User: The target is a Roadblock/LAMTOR2 domain-containing protein from Eubacteriales, and the binder is an antibody Fv.

Target sequence: MIVSEEMKSVIKLITELDGYKCHGLVNYKKGVSALNEDSNPTDQSNFFPQQCTSIINTLFSSLKNLNGGTPNKLIVESSNMTMLIAIVNDTYFCGIGLEPNIDYQKASLALETLRKAIKLQY

Starting Fv, heavy and light chains, each numbered sequentially: VH: EVQLVESGGGLVQPGGSLRLSCATSGFTFSELAMSWVRQPPGKALEWLGFINSKARGETTEYSASVKGRFSISRDNSQSILYLQMNTLRAEDSATYYCARLKTLTGKLDYWGQGTSVTVSS VL: DIVMTQSPSSLAVSAGEKVTMSCKSSQSLFSKKFNQEALAWYQQKPGQSPKLLIYWADDRASGVPDRFTGSGSGTDFTLTINGVQAEDLAVYYCKQSYSLFTFGGGTKLELK

Predicted structure:
């Protein structure tokens, strides 16, 4: 199995964010995680692939109906978390889950770095 | 548009050496891994090896059938992939393809047209 | 080394028919890290270079028609062409990417 040192470096950048909770790569055609980072795939570190897939597919449909093009990025702020999701291509999205009140500039840069690395190698 | 063009094939005697080139365009060559695959006339595809991207230290891996005899290198400034073939044998006669490798999926998504190598006296 | 065995070695069908071909590996190709089967299918038309059809066992590559379907898991994989067309005349190769890369021996598809 070929594992990029660049990918490991990007993951370290993400996991060292203040307020880090989880990250993921999801195949939203299948609704499954495409990257398992630990031995416990059922915790929030797997980025809730089924639920997020449902949200993303609804977003594609809604933007099509609004002539809004295709989704590119989704940011969700709740009372207890912030989720950042970036569409990689027609099959995958990647994301970062954080505590609320995060450094948006730093988190957005980490998300874009992750998306770029996946786009390049996937 | 992504293009891969192999060259350097030809006739060579057993025990000889030959260096193949793969000129690339349409993508940032240094960022991606590259692979060599061969196909003897009328036979199946055979993977030979790959070389990783610049960021991954340009490390190489080879199939057991060519390890020790073949060497893959790259010139990132010219966007050229190389295959050095030494101690050639009759069974190395094949069409040689270069292909672009996506390392997270293992897919070979673009292929060249191939260059023919014939090892014969 | 992982051995990849394809069957049949060749088959002939009429246009519009459904075709299945088999690829078996000497060990499981399931990648826990990627939660995917490390198997791809390539098409090689006469006189042409190979072309990627399917990766991760069942994900179609960009531009590949819906009639091509990959399936299977573990050690047993299938490529199905639902409604074969004249341009599908080719040799089809499976390839494992679990441990380095190994191609199967190919299945030649001919039209009657």
């Amino acid at each position: 199995m070929i594992v990029s040192e660049e990918m490991k470096s990007v993951i370290k950048l993400i996991t060292e964010l203040d307020g880090y909770k989880c990250h993921g790569l999801v195949n939203y055609k299948k609704g499954v995680s495409a990257l398992n980072e630990d031995s416990n795939p059922t915790d929030q570190s797997n980025f809730f692939p089924q639920q997020c897939t449902s949200i993303i597919n609804t977003l594609f449909s809604s933007l099509k109906n609004l002539n809004g093009g295709t989704p590119n990025k989704l940011i969700v702020e709740s009372s207890n978390m912030t989720m950042l999701i970036a569409i990689v291509n027609d099959t995958y999205f990647c994301g970062i889950g954080l505590e609320p009140n995060i450094d948006y500039q730093k988190a957005s840069l980490a998300l874009e770095t992750l998306r770029k690395a996946i786009k390049l190698q996937y | 548009e992504v293009q891969l063009v192999e060259s350097g094939g030809g006739l060579v005697q057993p025990g000889g050496s030959l260096r193949l080139s793969c000129a690339t365009s349409g993508f940032t060559f240094s960022e991606l891994a590259m692979s060599w695959v061969r196909q003897p006339p009328g036979k199946a595809l055979e993977w030979l090896g790959f070389i990783n991207s610049k960021a991954r230290g340009e490390t190489t891996e080879y199939s057991a059938s060519v390890k020790g005899r073949f060497s893959i290198s790259r010139d990132n400034s010219q966007s050229i992939l190389y295959l050095q073939m030494n101690t050639l044998r009759a069974e190395d006669s094949a069409t040689y393809y270069c292909a672009r490798l996506k390392t997270l999926t293992g897919k070979l998504d673009y292929w060249g047209q191939g260059t023919s190598v014939t090892v014969s006296s | 080394d992982i051995v990849m065995t394809q069957s049949p070695s060749s088959l002939a069908v009429s246009a519009g028919e459904k075709v299945t071909m088999s690829c078996k590996s000497s060990q499981s190709l399931f990648s826990k890290k990627f939660n995917q089967e490390a198997l791809a299918w390539y098409q090689q038309k006469p006189g042409q270079s190979p072309k990627l059809l399917i990766y991760w066992a069942d994900d179609r590559a960009s531009g590949v028609p819906d009639r091509f379907t990959g399936s299977g898991s573990g050690t047993d994989f299938t490529l199905t062409i639902n409604g074969v067309q004249a341009e599908d005349l080719a040799v089809y190769y499976c390839k494992q990417s679990y441990s380095l890369f190994t191609f199967g021996g190919g299945t030649k598809l001919e039209l009657k």

Structures and binding effects here are all predicted, not measured, and may be wrong.

The first mutant has tryptophan in place of heavy Asn52 (CDR-H2), valine in place of heavy Thr105 (CDR-H3) and proline in place of light Tyr98 (CDR-L3). How does it compare with the start?

Expert: It is predicted to bind worse, so the start remains the running best. There, heavy Thr105 rests against the target's Tyr122 and light Tyr98 pairs backbone to backbone with the target's Met1, while heavy Asn52 has no lasting contact. The model finds no dependable placement for the mutant, so its new contacts can't be read. Proline has no backbone N-H to offer, which may hurt at position 98, but the three swaps aren't separated.

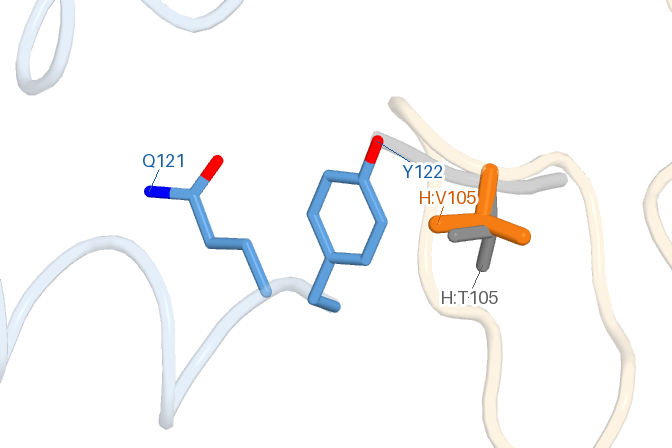
Valine in place of heavy Thr105, laid onto the earlier pose near target Gln121 and Tyr122; the old side chain is gray, the new one orange and the target's residues blue. Each close-up shows one of several predicted models, with close polar atoms joined by dashes; a bond that most other predictions lack is treated as absent in the text.

User: Next, still on the start, come three light-chain swaps: methionine in place of Ser31 and aspartate in place of Asn35, both in CDR-L1, and phenylalanine in place of Tyr55 in the framework. What is the effect?

Expert: The predicted effect is negative, and the start stays in place. Light Asn35 hydrogen-bonds to the backbone of the target's Ser33, whereas Ser31 and Tyr55 only graze Met1 and Tyr92. Again the mutant has no trustworthy pose. Aspartate brings a charge and phenylalanine loses a hydroxyl, so lost polar contact is a possible reason, though not one the model shows.

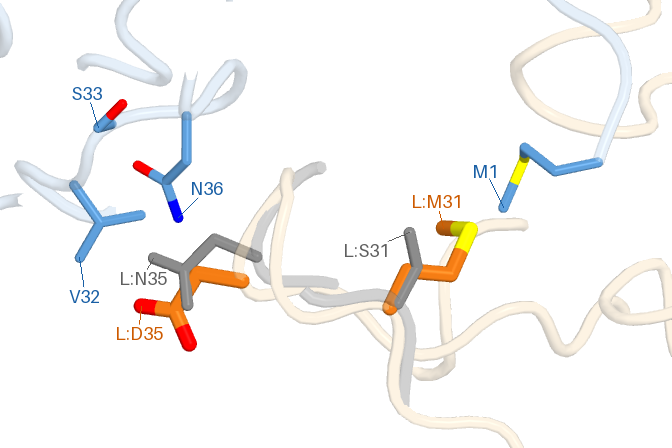
Aspartate in place of light Asn35 and methionine in place of light Ser31, laid onto the earlier pose near target Met1, Val32, Ser33 and Asn36.

User: Now isoleucine replaces heavy Leu104 (CDR-H3), glutamate replaces light Lys33 (CDR-L1) and tryptophan replaces light Tyr98. Better or worse than the start?

Expert: This mutant is a better predicted binder and becomes the running best, carrying all three swaps. Heavy Ile104 keeps Leu104's contacts with the target's Gln121 and Tyr122, including the backbone pairing with Gln121, but trades Met7 for Ser4. Light Glu33 still touches Val3 and leaves Leu35, and Trp98 keeps the backbone pairing with Met1. Elsewhere, heavy Glu31 gains a salt bridge with the target's Lys116, an attraction of opposite charges that may contribute. No single swap can take the credit.

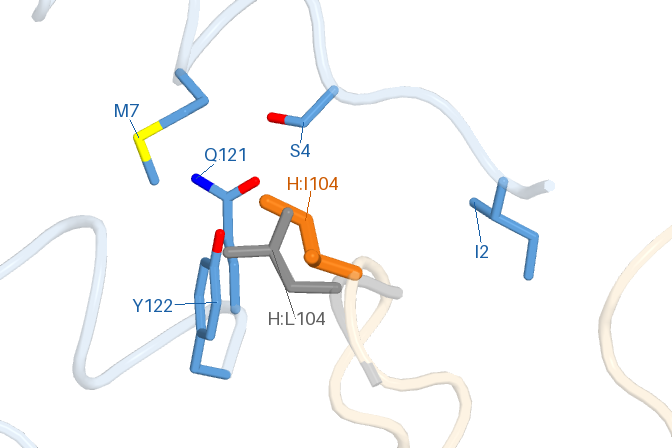
Isoleucine in place of heavy Leu104, near target Ile2, Ser4, Met7, Gln121 and Tyr122.

User: On that running best, try lysine in place of heavy Phe50 (CDR-H2) and aspartate in place of light Ser97 (CDR-L3). Where does it land?

Expert: It comes out ahead in the prediction, and both swaps are carried forward. The contacts don't explain why. Heavy Phe50 sat against the target's Ile2, and Lys50 holds nothing steadily; light Ser97 grazed Met1, and Asp97 has no lasting contact either. The backbone of light Lys32 gains a hydrogen bond to Asn36, but heavy Arg56 loses one to Ser4.

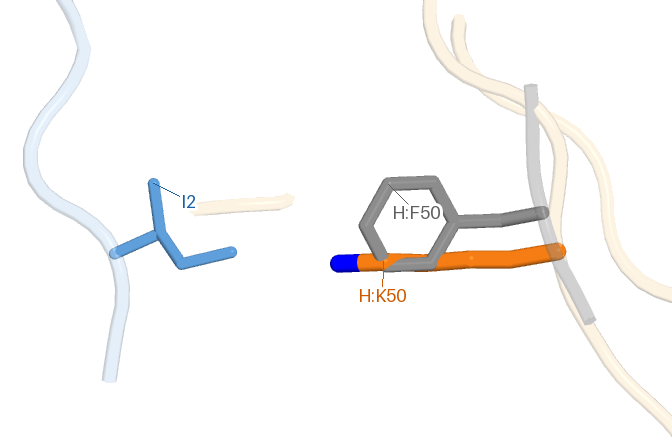
Lysine in place of heavy Phe50, near target Ile2.

User: What about proline in place of heavy Leu32 (CDR-H1), with glutamate in place of light Asp59 (CDR-L2)?

Expert: It is predicted to bind far worse, so the running best is unchanged. Heavy Leu32 packs against the target's Leu120, one greasy side chain on another. Light Asp59 forms a salt bridge with Lys30 and a hydrogen bond to Asn27. No reliable pose emerges for the mutant. Glutamate keeps the charge but is longer, so it may not fit the same spot; proline could equally be to blame.

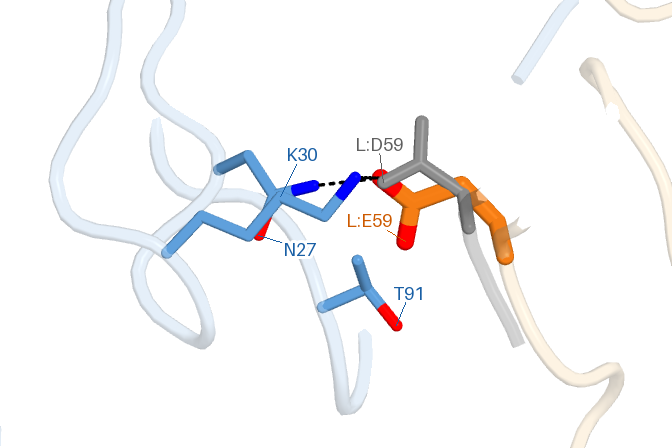
Glutamate in place of light Asp59, near target Asn27, Lys30 and Thr91.

User: Then lysine in place of heavy Ala55 (CDR-H2), with light Asp97 returned to serine?

Expert: The predicted effect is strongly negative, and the running best holds. That is surprising on the contacts alone: Ala55 merely touches the target's Glu6, while Lys55 forms a salt bridge with it. Position 97 has no steady contact before or after. Light Asn35 does lose its contact with Asn36, but that hardly accounts for so large a drop, which remains unexplained.

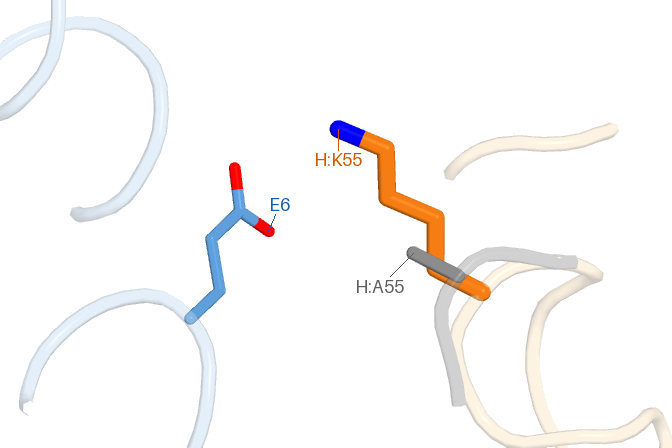
Lysine in place of heavy Ala55, near target Glu6.

User: Next, serine in place of heavy Lys50, proline in place of light Tyr55 and threonine in place of light Asp59?

Expert: This is a much poorer predicted binder, and nothing is carried forward. In the running best, light Tyr55 hydrogen-bonds to the target's Tyr92, and Asp59 holds Lys30 and Asn27; heavy Lys50 has no steady partner. The mutant's pose is too uncertain to read. Threonine has no charge to pair with Lys30, and proline has no hydroxyl to bond Tyr92, so either loss may matter.

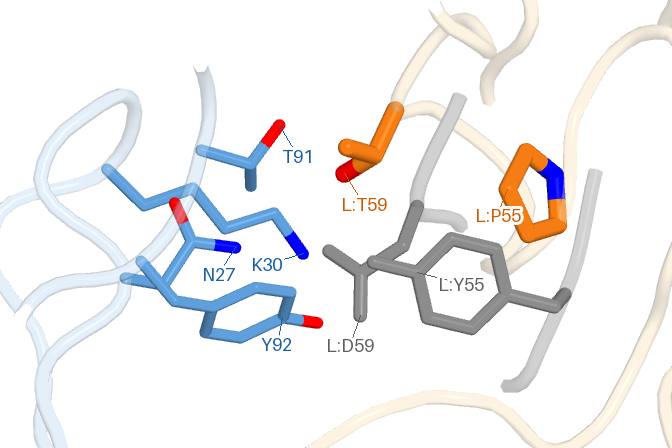
Threonine in place of light Asp59 and proline in place of light Tyr55, near target Asn27, Lys30, Thr91 and Tyr92.

User: Now heavy Lys50 goes back to phenylalanine, and aspartate replaces heavy Arg56 (CDR-H2). What happens?

Expert: The predicted effect is positive, and this mutant becomes the running best. Phe50 regains its packing on the target's Ile2. Arg56 only brushed its neighbors, whereas Asp56 hydrogen-bonds to Ser4 and to the backbone of Glu5 and Glu6. Those new polar bonds probably help, even with two acidic residues nearby, but the swaps were made together and their shares are unknown.

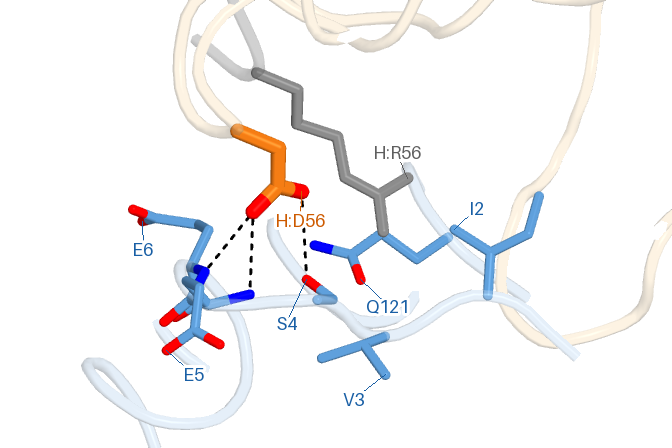
Aspartate in place of heavy Arg56, near target Ile2, Val3, Ser4, Glu5, Glu6 and Gln121.

User: From there, histidine in place of heavy Asp56, phenylalanine in place of heavy Lys102 (CDR-H3) and isoleucine in place of light Ser62 (CDR-L2)?

Expert: It falls far behind in the prediction, so the running best keeps its place. His56 still bonds Ser4 and reaches Glu6, but loses the bonds to the backbone of Glu5 and Glu6. Phe102 stays packed on Leu120, Gln121 and Tyr122 without Lys102's hydrogen bond to the backbone of Lys119. Ile62 touches Asp90 where Ser62 hydrogen-bonded to it. The shared loss of polar bonds is a likely reason.

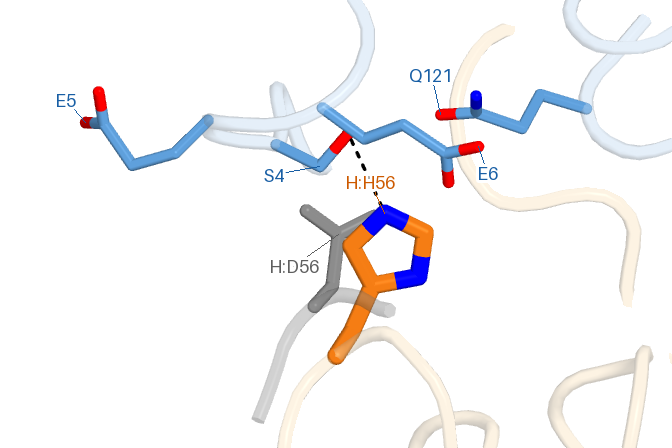
Histidine in place of heavy Asp56, near target Ser4, Glu5, Glu6 and Gln121.

User: And threonine in place of heavy Asp56, arginine in place of light Ser62 and isoleucine in place of light Phe101 (CDR-L3)?

Expert: Predicted binding is much worse, and the running best stands. Thr56 only grazes Ser4, Glu5 and Glu6, Arg62 loses the bond to Asp90, and Ile101 no longer packs on the target's Ile2 as Phe101 did. Three contacts weaken at once, which may explain the size of the drop but not which swap matters most.

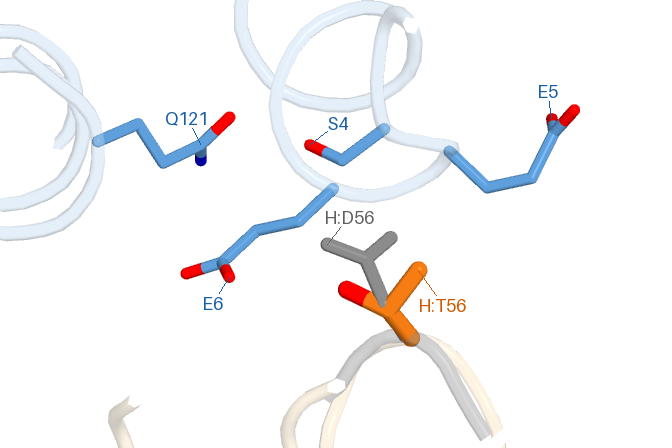
Threonine in place of heavy Asp56, near target Ser4, Glu5, Glu6 and Gln121.

User: Try serine in place of heavy Thr105, tyrosine in place of light Glu33 and tyrosine in place of light Trp98.

Expert: This mutant is a far poorer predicted binder, and none of its swaps is kept. Thr105 packs on the target's Tyr122 and hydrogen-bonds to its backbone; Ser105 only grazes it. Tyr33 leaves Asn36 for Val3, Met7 and Leu35, and position 98 barely meets Met1 either way. Heavy Lys107 also loses its bond to the backbone of Tyr122, so a weaker hold on that residue may be the cause.

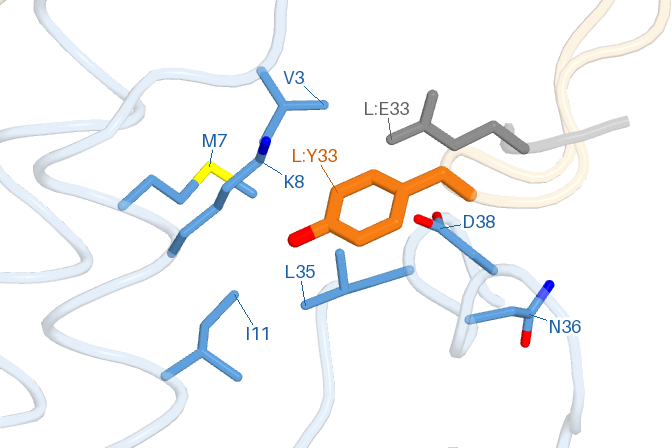
Tyrosine in place of light Glu33, near target Val3, Met7, Lys8, Ile11, Leu35, Asn36 and Asp38.

User: Serine in place of heavy Lys102, with glycine in place of light Asp59?

Expert: The predicted effect is negative by a wide margin, leaving the running best as it was. Lys102 bonds to the backbone of the target's Lys119 and lies along Leu120, Gln121 and Tyr122, while Asp59 pairs with Lys30. The mutant has no dependable pose. Serine is much shorter than lysine, and glycine has no side chain to form a salt bridge, so both anchors are probably lost.

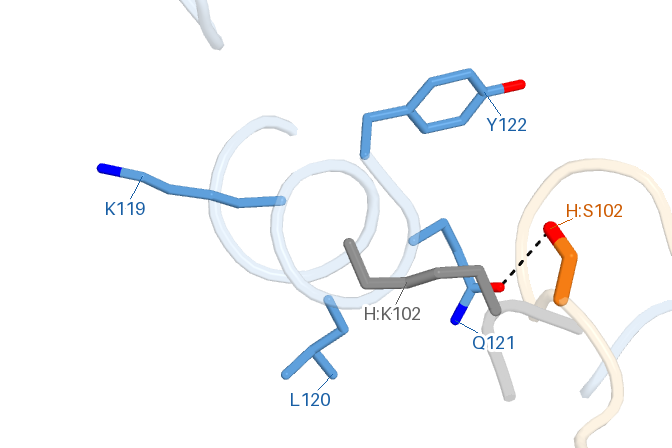
Serine in place of heavy Lys102, near target Lys119, Leu120, Gln121 and Tyr122.

User: What of histidine in place of heavy Ala55, tyrosine in place of heavy Ile104 and tyrosine in place of light Glu33?

Expert: It is predicted to bind far worse, and the running best remains. Ile104 packs on the target's Met7, Gln121 and Tyr122 and pairs with the backbone of Gln121; Ala55 touches Glu6, and Glu33 touches Asn36. No clear pose replaces these. All three new side chains are bulkier, so crowding is a plausible cause.

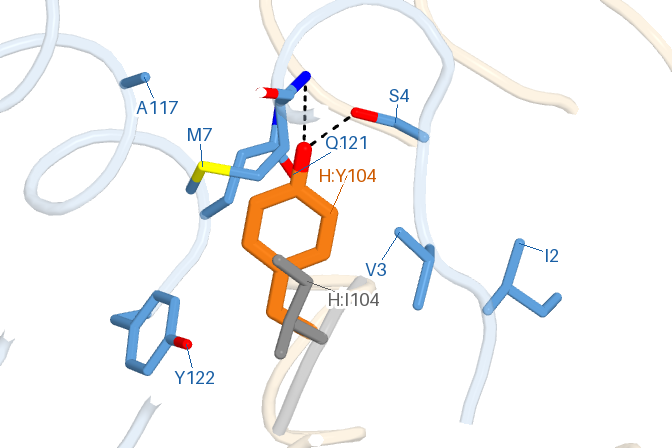
Tyrosine in place of heavy Ile104, near target Ile2, Val3, Ser4, Met7, Ala117, Gln121 and Tyr122.

User: And aspartate in place of heavy Glu31 (CDR-H1), with phenylalanine in place of heavy Ile104?

Expert: It comes out far behind in the prediction, so the running best is retained. Asp31 still packs on Leu120 but loses the salt bridge with Lys116, perhaps because its side chain is shorter. Phe104 exchanges Met7 for Leu35 and gives up the backbone pairing with Gln121. Heavy Thr103 gains bonds to Gln121, which evidently don't make up for the rest in the prediction.

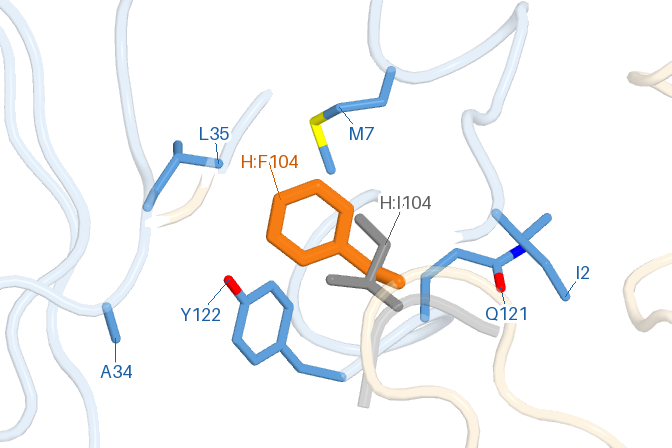
Phenylalanine in place of heavy Ile104, near target Ile2, Met7, Ala34, Leu35, Gln121 and Tyr122.

User: Which design is best overall?

Expert: The one with heavy Asp56 and Ile104 and light Glu33, Asp97 and Trp98, with heavy Phe50 as in the start. It is predicted to bind far better than the start.

Final Fv, heavy and light chains: VH: EVQLVESGGGLVQPGGSLRLSCATSGFTFSELAMSWVRQPPGKALEWLGFINSKADGETTEYSASVKGRFSISRDNSQSILYLQMNTLRAEDSATYYCARLKTITGKLDYWGQGTSVTVSS VL: DIVMTQSPSSLAVSAGEKVTMSCKSSQSLFSKEFNQEALAWYQQKPGQSPKLLIYWADDRASGVPDRFTGSGSGTDFTLTINGVQAEDLAVYYCKQDWSLFTFGGGTKLELK

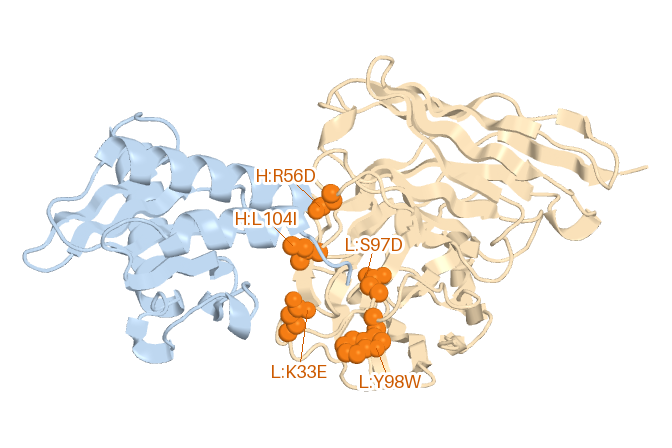
The whole final complex, with the target pale blue, the binder pale orange and the side chains that differ from the start as orange spheres.

User: So what does this target want from a binder?

Expert: The predictions favor a heavy chain that grips both ends of the target chain. At the tail, Leu32 covers Leu120, Glu31 pairs with Lys116, and Lys102 combines length with a polar tip; phenylalanine and serine at 102 both came with large predicted losses. Position 104 seems to want a mid-sized greasy side chain, since mutants with tyrosine or phenylalanine there fared badly. Thr105 is best left alone.

Near the start of the target, aspartate at heavy 56 is favored over the arginine, histidine and threonine tried, and a small alanine at 55 over lysine or histidine. Phenylalanine at heavy 50 suits Ile2, though lysine there also appeared in a mutant that improved.

On the light chain, keep Asp59 for Lys30: glutamate, threonine and glycine all came with large losses. Keep Ser62 for Asp90, Tyr55 for Tyr92 and Phe101 for Ile2. Glutamate at 33 is favored over tyrosine, while the benefits of Asp97 and Trp98 are less clear from their contacts. Above all, avoid trading a polar anchor for bulk or grease. Every mutant combined swaps, so these are leanings, not isolated effects.